The starting design was a 125-residue nanobody set against a VOC family protein from a Saprospiraceae bacterium. All structures and binding outcomes here were predicted by computation, and none was measured.

Target sequence: MHTSSYEIRVNHLEEAEKFYRFILQIKGKRQKGKRYLFKLSELEIYLSERKEGIIGNIFPEIIIAVSHLEYYYARYRALDPRLVIRGMYEIPGQFTTLDPFGNRLVWVQK

Starting nanobody: EVQLVESGGGLVQPGGSLRLSCAASGFTFSPYYGAWFRQAPGKEREGVSGIALRLGLTYYADSVKGRFTISSDNAKNTVYLQMNSLRPEDTAVYYCARSDTPSLMSLDPSLYDYWGKGTLVTVSS

Backbone model:
């Protein structure tokens, strides 16, 4: 079975684990090299520490494909609707979020 | 009228503790990011600690980690900074600030749109 793998770089690793624990509804597992792994049946998400503040204004964009798009959309809206910068009804089959660590995530329906 | 009012500053001996309060009026604090900054005489304003109130996430400058704790009380519309194990180097005017930028937990003062007038903390023998 092919499982998609994604890396999200963050400036506050421990707080990022707390954030994604809520969104993904599982606890991150500590890995070597100051990383966390969220392992779900269809995907793996690694969190890694961004070493220094990146000088620049470009938020990295990460495209994540999931089977239950509406579930994650509901999680974000329950947490903070302002994190959803492009709603699921603007472009069918996807929505776009900001995380509090400077990343843009485009969640797409598999 | 949006206001942030700091209180709790004062004179304290090294090793002592103080608790700063930042009461918000004219808006509900909890949808925003709150932060504490400080400025010592002759130095640039620097970030101390921040809190993403709705998300329940906190962050700290390396120089205060383990000694200072930021917290909030949404019912009182107030953010707190508990300062323990105070050192003379912590002497500064402490400012409370608010940001509506939900996409970045940062101690960059340019991201904060409202500021209190500050409260003086002096740590001296």
């Amino acid at each position: 079975m092919h499982t998609s793998s994604y890396e999200i770089r963050v400036n506050h690793l421990e707080e990022a684990e707390k954030f994604y624990r809520f969104i993904l509804q599982i606890k991150g597992k500590r890995q070597k090299g100051k990383r966390y792994l969220f392992k779900l049946s269809e995907l793996e998400i690694y969190l890694s520490e961004r070493k220094e503040g990146i000088i620049g204004n470009i938020f990295p964009e990460i495209i994540i494909a999931v089977s239950h798009l509406e579930y994650y959309y509901a999680r974000y809206r329950a947490l903070d609707p302002r994190l959803v910068i492009r709603g699921m009804y603007e472009i069918p089959g996807q929505f776009t979020t900001l995380d509090p660590f400077g990343n843009r995530l485009v969640w797409v329906q598999k | 009228e949006v206001q942030l009012v700091e209180s709790g500053g004062g004179l304290v001996q090294p090793g002592g503790s103080l608790r700063l309060s930042c009461a918000a009026s004219g808006f509900t604090f909890s949808p925003y990011y709150g932060a504490w900054f400080r400025q010592a005489p002759g130095k640039e304003r620097e970030g101390v600690s921040g809190i993403a109130l709705r998300l329940g996430l906190t962050y700290y400058a390396d120089s205060v980690k383990g000694r200072f704790t930021i917290s909030s009380d949404n019912a009182k519309n107030t953010v707190y900074l508990q300062m323990n194990s105070l050192r003379p180097e912590d002497t500064a005017v402490y400012y409370c600030a608010r940001s509506d930028t939900p996409s970045l937990m940062s101690l960059d003062p340019s991201l904060y749109d409202y500021w209190g007038k500050g409260t003086l903390v002096t740590v001296s023998s």

Residues are numbered sequentially along each chain, without an antibody numbering scheme. In the binder's CDR1, the backbone of P31 hydrogen-bonded to target R82. In CDR2, R54, L55, L57 and Y59 lay across a surface that included the target's E15–F19 helical stretch, L79, D80 and H12. CDR3 met the target's L98–G102 segment, with binder M105 also reaching N11, H12 and E15. Every substitution below was made in the binder and judged against the working design, the best one up to that point.

Trial 1 made D100E+L104I in CDR3. D100 had only grazed target R82, while L104 packed against target F101. Predicted binding went up, and this became the working design. E100 held no steady contact, but I104 touched target F59, F101 and G102. Binder T101 gained a hydrogen bond to target R82, and binder P102 moved from R82 to target L98. The branched isoleucine may have suited this aromatic patch better, although neither substitution was tested alone.

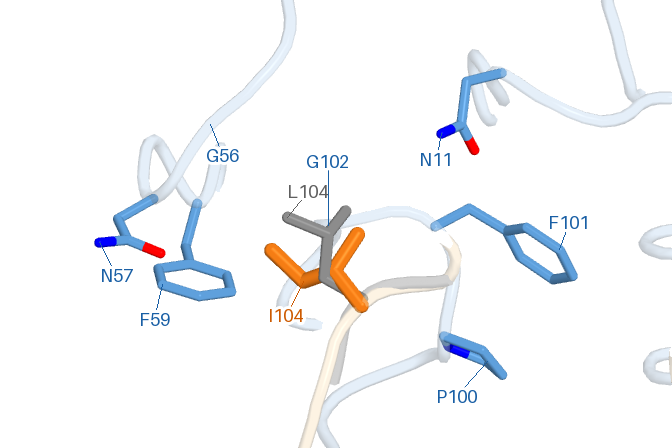
L104I is shown with the old side chain in gray, the new one in orange, and target residues, including F59, F101 and G102, in blue. In every panel, a dashed line is a polar contact in that particular model; the discussion ignores those that don't recur across predictions.

Trial 2 combined R54Y+S106T. R54 rested against target D80, close to the like charge of target R82, and S106 had no lasting contact. The prediction marked the pair as probably a far worse binder, and the complex could not be modelled with confidence. Losing a positive charge beside an aspartate is a plausible cause, but S106T may have contributed.

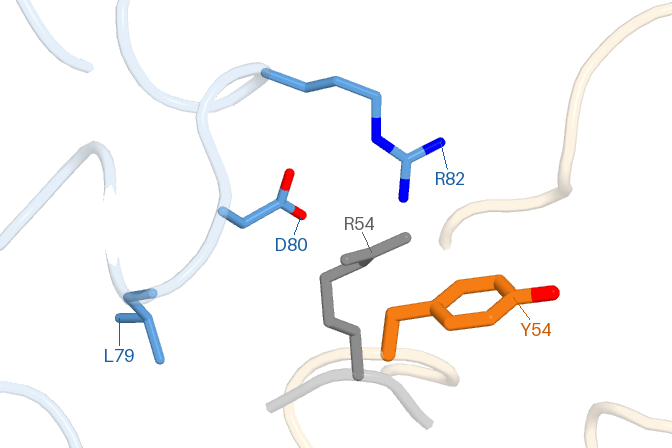
R54Y is shown with target L79, D80 and R82.

Trial 3 tested L55F, at a leucine nestled among target F19, L79 and P100. This greatly reduced predicted binding. F55 kept those partners and added target D80, while CDR3 rearranged: P102 left target L98 for R82 and L83, T101 lost its hydrogen bond, and I104 lost target F59. The ring was perhaps too bulky for a hydrophobic spot that leucine already filled.

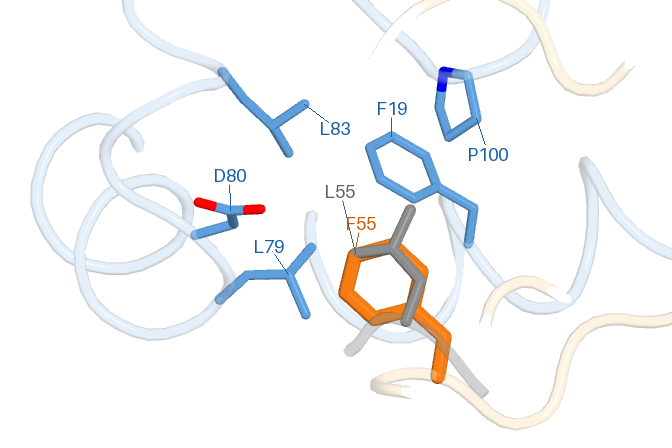
L55F is shown with target F19, L79, D80 and P100.

Trial 4 introduced Y32E+T58Y. Y32 had brushed target R82, and T58 had brushed target E15. Modelled binding deteriorated sharply. E32 formed a salt bridge with R82, but it also sat near the negative target D80, and binder T101 lost its bond to R82. Y58 still hardly reached E15. Repulsion from D80 may have offset the new ion pair, though the two substitutions cannot be separated.

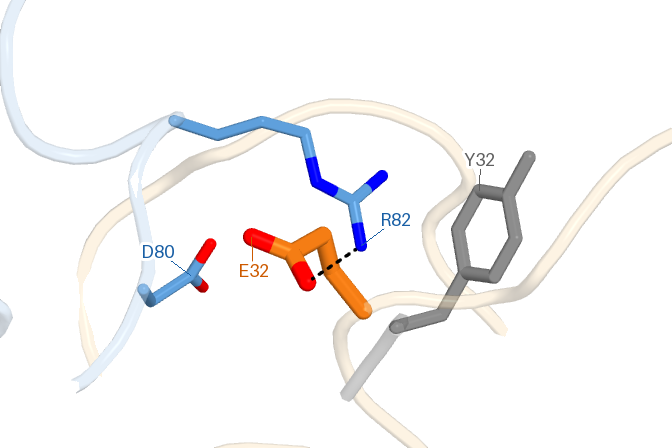
Y32E is shown with target D80 and R82.

Trial 5 paired Y32F+L57A. Y32 touched target R82 only lightly, whereas L57 lay against E15, K18 and F19 on the target helix. The pair was predicted to render the binder far less potent at binding, and no reliable pose emerged. Alanine probably could not cover F19 and the aliphatic stems of E15 and K18 as leucine had, although the tyrosine's lost hydroxyl might also have mattered.

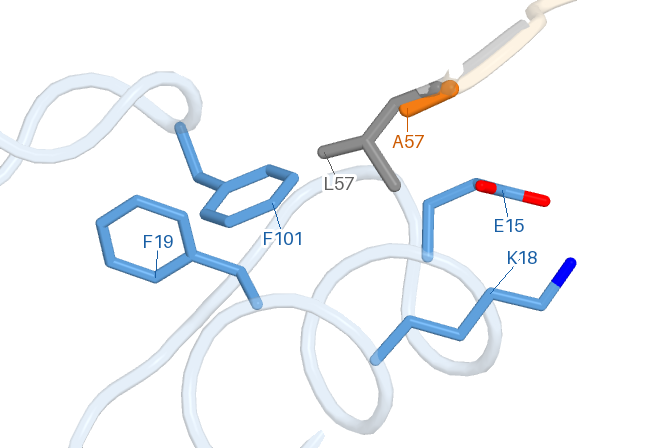
L57A is shown with target E15, K18 and F19, with the variant laid onto the earlier design's pose.

Trial 6 made Y59Q, replacing a ring that packed against target H12. Computed binding went down steeply. Q59 still touched H12 and even hydrogen-bonded to it, while binder P102 and I104 lost target L98 and F59, respectively. A flat aromatic face seemed to serve this histidine better than a flexible polar partner did.

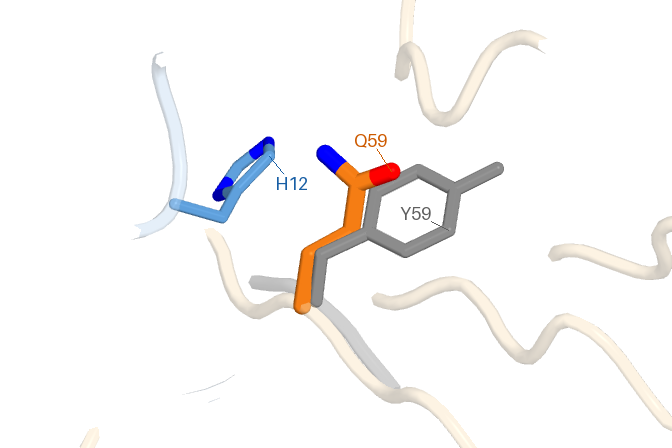
Y59Q is shown with target H12.

Trial 7 changed two CDR2 residues with R54K+L57Y. The arginine had contacted target D80, and the leucine target E15, K18 and F19. The computed verdict was a far worse binder, with no trustworthy placement on the target. Lysine retains the charge but lacks arginine's broad guanidinium group, and tyrosine is much larger than leucine, so either could have spoiled the fit.

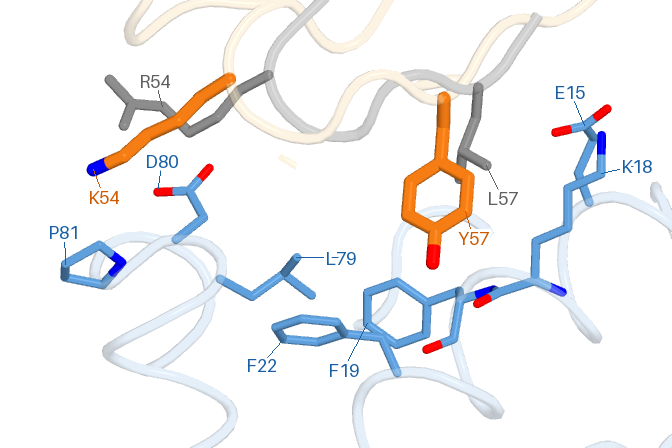
R54K+L57Y is shown with target E15, K18, F19 and D80.

Trial 8 tested L57N+L111N. L57 covered the target helix, while L111 in CDR3 had no regular target partner. The substitutions strongly reduced expected binding and left the pose uncertain. Asparagine is close to leucine in size but polar, and so probably a poor match for target F19. L111N could also have unsettled the binder's own loop.

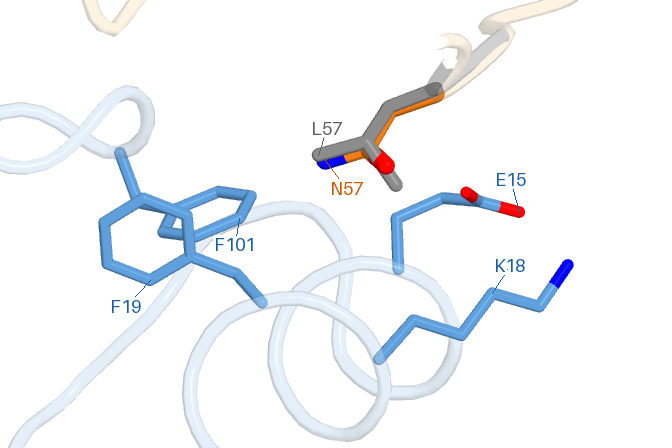
L57N is shown with target E15, K18 and F19, with the variant overlaid on the earlier pose.

Trial 9 made L57Y+I104L, replacing the leucine on the target helix and the isoleucine that touched target F59, F101 and G102. Predicted binding deteriorated greatly, again without a dependable pose. Since the starting design had docked with leucine at 104, the tyrosine at 57 was the likelier cause, perhaps through crowding against the helix.

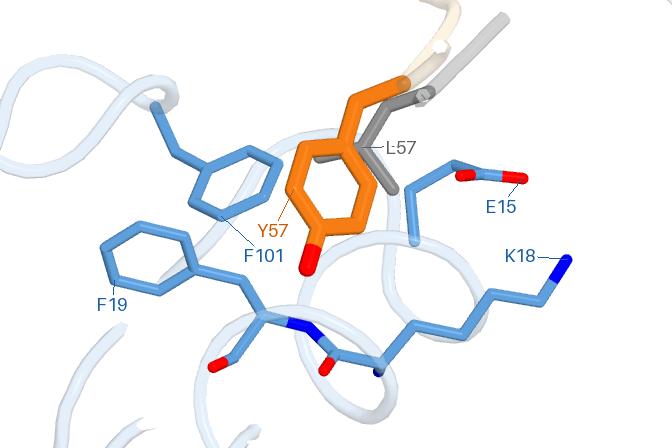
L57Y is shown with target E15, K18, F19 and F101.

Trial 10 tried Y33F in CDR1, where the tyrosine just skimmed target P100. In the model, this rendered the binder less potent at binding. F33 packed against P100, the backbone of binder G56 bonded to target K18, and binder P102 regained target R82, while T101 lost its bond to R82. These contacts did not clearly explain the decline.

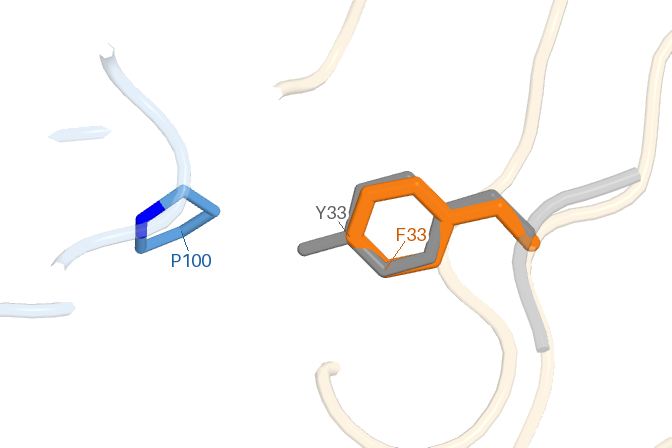
Y33F is shown with target P100.

Trial 11 made M105W. The methionine packed among target H12, E15, P100 and F101, and its backbone hydrogen-bonded to target N11, H12 and P100. Predicted binding dropped heavily, and no convincing complex was obtained. A rigid indole probably could not fit where the slender, flexible methionine had, and displacing the backbone would have put those hydrogen bonds at risk.

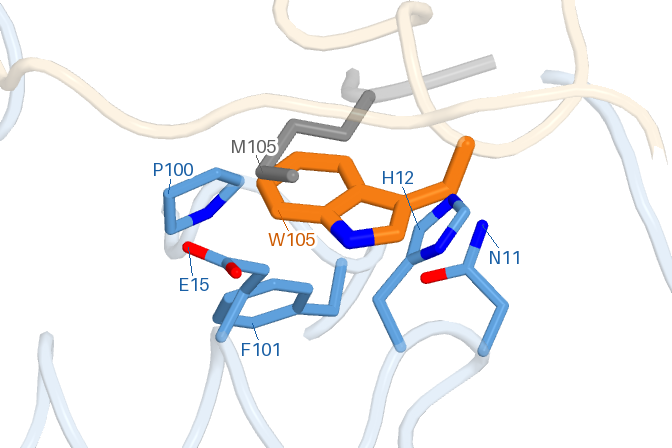
M105W is shown with target N11, H12, E15, P100 and F101, with the variant placed on the earlier pose.

Trial 12 tested R54H alone, at the arginine beside target D80 and R82. It was predicted to be a much worse binder. H54 packed against D80 and hydrogen-bonded to it, while binder T101 lost its bond to target R82. Histidine is shorter and mostly uncharged, which suggested that arginine's reach, shape and charge together were worth more than a simple hydrogen bond.

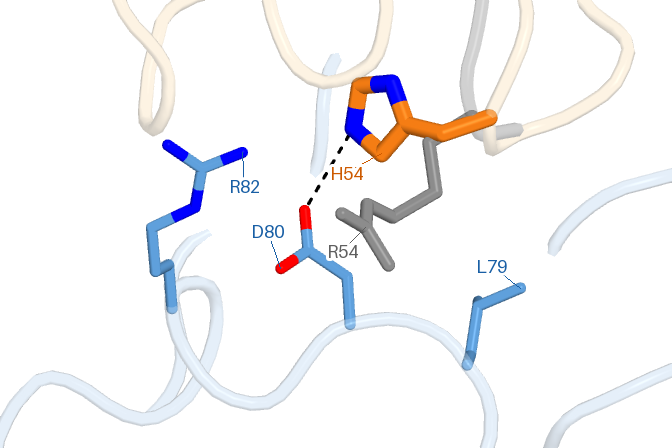
R54H is shown with target L79, D80 and R82.

Trial 13 made Y33L, again at the tyrosine that grazed target P100. This boosted predicted binding and was carried into the working design. L33 itself had no steady target contact, but its surroundings changed. The backbone of binder S30 bonded to target R82, binder Y32 packed against target L83, and binder R54 formed a salt bridge with target D80. Meanwhile the binder's T101, P102 and I104 lost target R82, L98 and F59, respectively, so those contacts were evidently dispensable. Removing the ring, which Y33F had kept, may have let CDR1 and CDR2 settle more favorably.

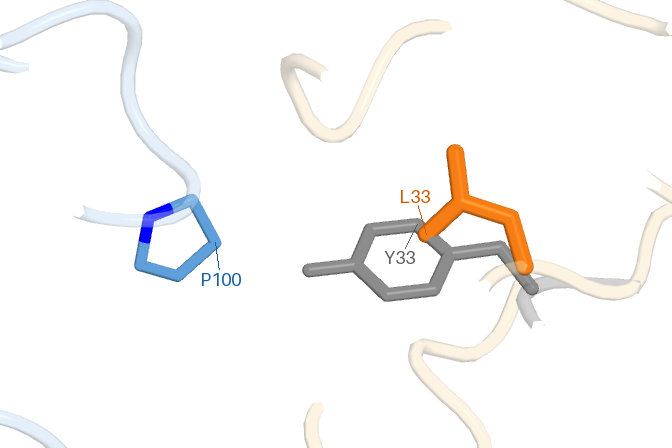
Y33L is shown with target P100.

Trial 14 combined R54K+S106A. R54 now held the salt bridge to target D80, and S106 remained without a steady partner. Computed binding deteriorated severely. The pose shifted, leaving K54 against the target's I54 instead of D80, and the binder's S30, Y32 and L55 lost target R82, L83 and F19, respectively. A106 made no lasting contact. Positive charge alone was apparently insufficient at 54, although S106A could share the responsibility.

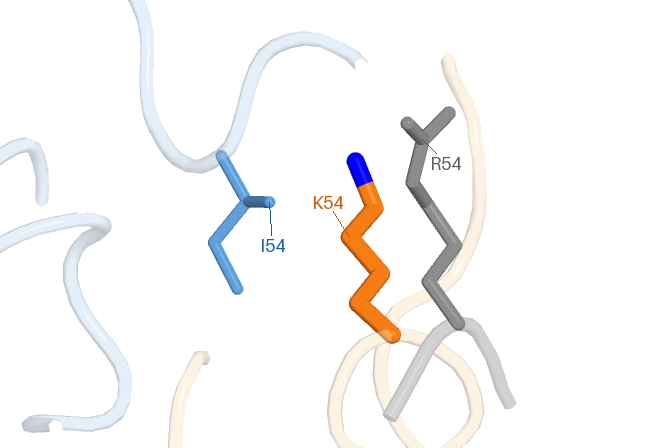
R54K is shown with target I54, with the old binder laid onto the new pose.

Trial 15 tested E100Y, at a CDR3 glutamate that only glanced off target R82. It was predicted to render the binder far less potent at binding, and the pose became unreliable. So faint a contact explained little, but the acidic residue may have supported the loop's shape or complemented the nearby arginine.

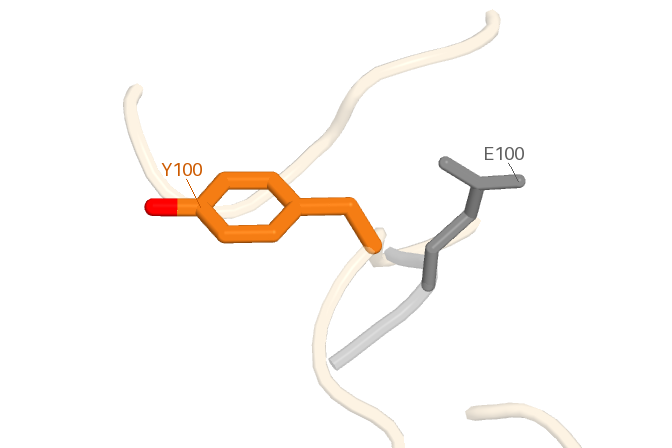
E100Y is shown with no target residue close enough to be drawn.

Trial 16 made F29S+S30D in CDR1. F29 had no persistent target contact, and the backbone of S30 bonded to target R82. Expected binding went up, and the pair joined the working design. S29 stayed clear of the target and D30 kept the backbone bond, while binder P31 added another to R82 and binder Y32 packed against that arginine. The loop may have wrapped R82 more closely, possibly helped by the new negative charge, but neither substitution could be credited separately.

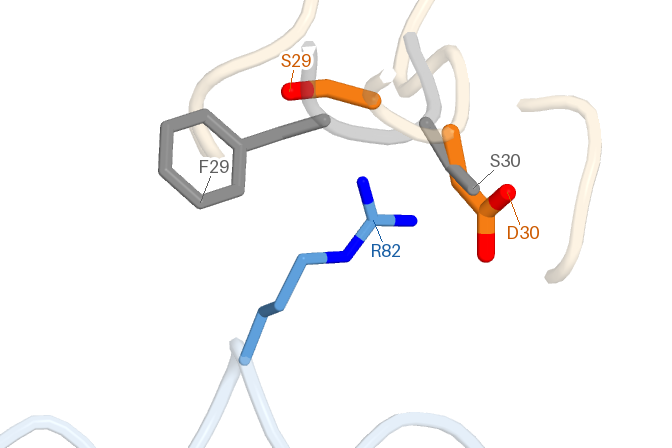
F29S+S30D is shown with target R82.

Trial 17 tried L57V alone, at the leucine spanning target E15, K18 and F19. The prediction rated it a far worse binder. V57 touched target E15 and F101 but missed K18 and F19. Binder L55 also lost F19, binder T58 lost a backbone bond to E15, and binder Y32 came off target R82. Together with the alanine, asparagine and tyrosine variants, this suggested that the site needed leucine's length and shape as well as its hydrophobicity.

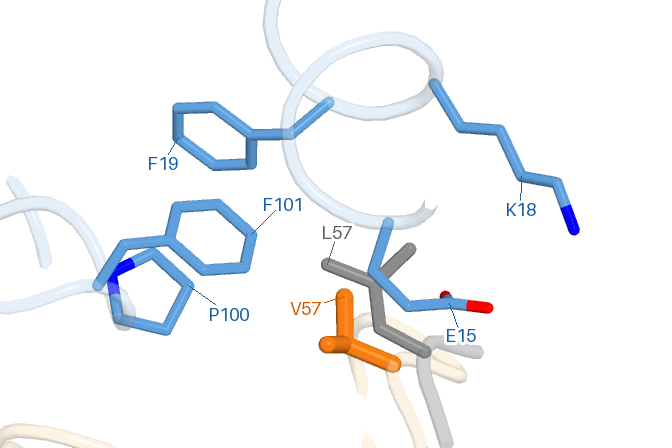
L57V is shown with target E15, K18, F19 and F101.

Trial 18 paired D30W+R54S. D30 bonded to target R82 through its backbone, and R54 packed against target D80. The pair reduced modelled binding. W30 preserved the backbone bond, and S54 both touched and hydrogen-bonded to D80, but binder P31 lost its bond to R82. Either change might have been responsible, as each removed a charge near an oppositely charged target residue.

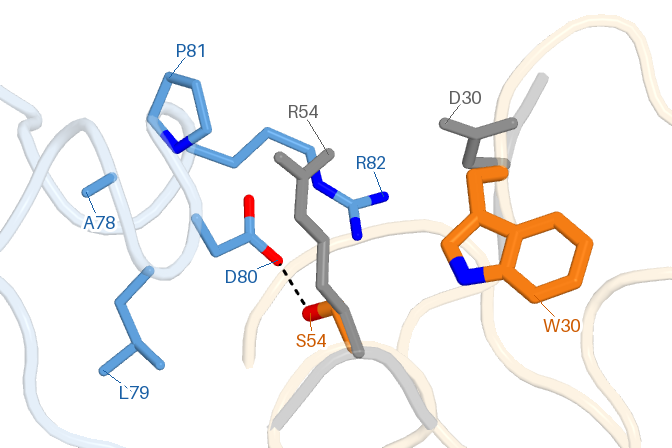
D30W+R54S is shown with target L79, D80 and R82.

Trial 19 made L55Y+G56A. L55 sat among target F19, L79 and P100, and G56 barely reached target E15. Predicted binding deteriorated by a wide margin. Y55 kept L79, touched target L83 and hydrogen-bonded to target D80, but it left F19 and P100. A56 had no steady contact, and the binder's P31 and Y32 both lost target R82. As with phenylalanine, a ring seemed too large at 55, though replacing glycine may also have strained the turn.

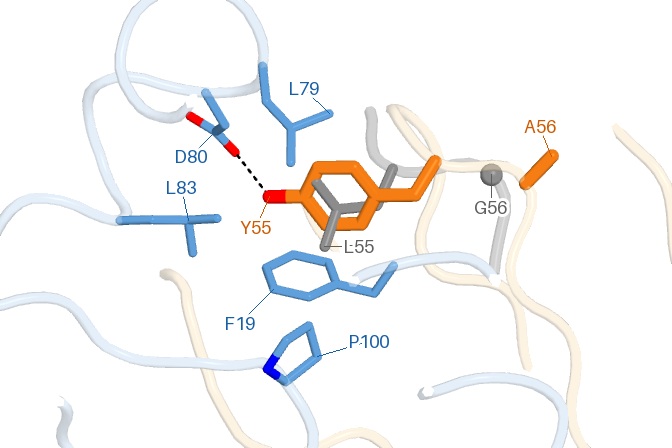
L55Y+G56A is shown with target F19, L79, D80, L83 and P100.

The best design overall came from trial 16 and carried F29S+S30D+Y33L+D100E+L104I. It was predicted to bind far better than the starting nanobody, with a confidently modelled interface.

Final nanobody: EVQLVESGGGLVQPGGSLRLSCAASGFTSDPYLGAWFRQAPGKEREGVSGIALRLGLTYYADSVKGRFTISSDNAKNTVYLQMNSLRPEDTAVYYCARSETPSIMSLDPSLYDYWGKGTLVTVSS

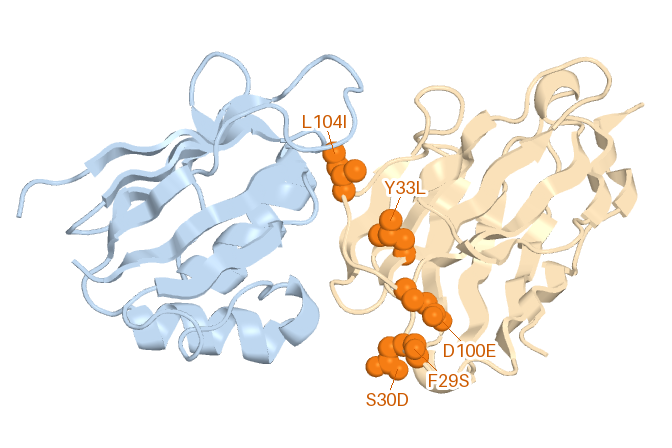
The whole final complex is shown with the target in pale blue, the binder in pale orange, and side chains that differ from the start as orange spheres.

For this target, the predictions favor keeping the binder's central contacts: leucine at 55 against target F19, L79 and P100, leucine at 57 along target E15, K18 and F19, and tyrosine at 59 against target H12. They favor arginine at 54 beside target D80, and methionine at 105, whose side chain fits among target H12, E15, P100 and F101 while its backbone supplies hydrogen bonds. Around this core, they favor a CDR1 that holds target R82 through the backbone of 30 and 31 and the ring of Y32, with leucine at 33. Serine at 29 with aspartate at 30, and glutamate at 100 with isoleucine at 104 against target F101, are supported only as pairs.

The predictions argue against aromatic rings at binder positions 55, 57, 100 and 105, smaller or polar residues at 57, and the replacements tried for R54. They also caution against trading a well-fitted side chain for a new hydrogen bond or salt bridge, since several variants gained one and were still predicted to bind less well.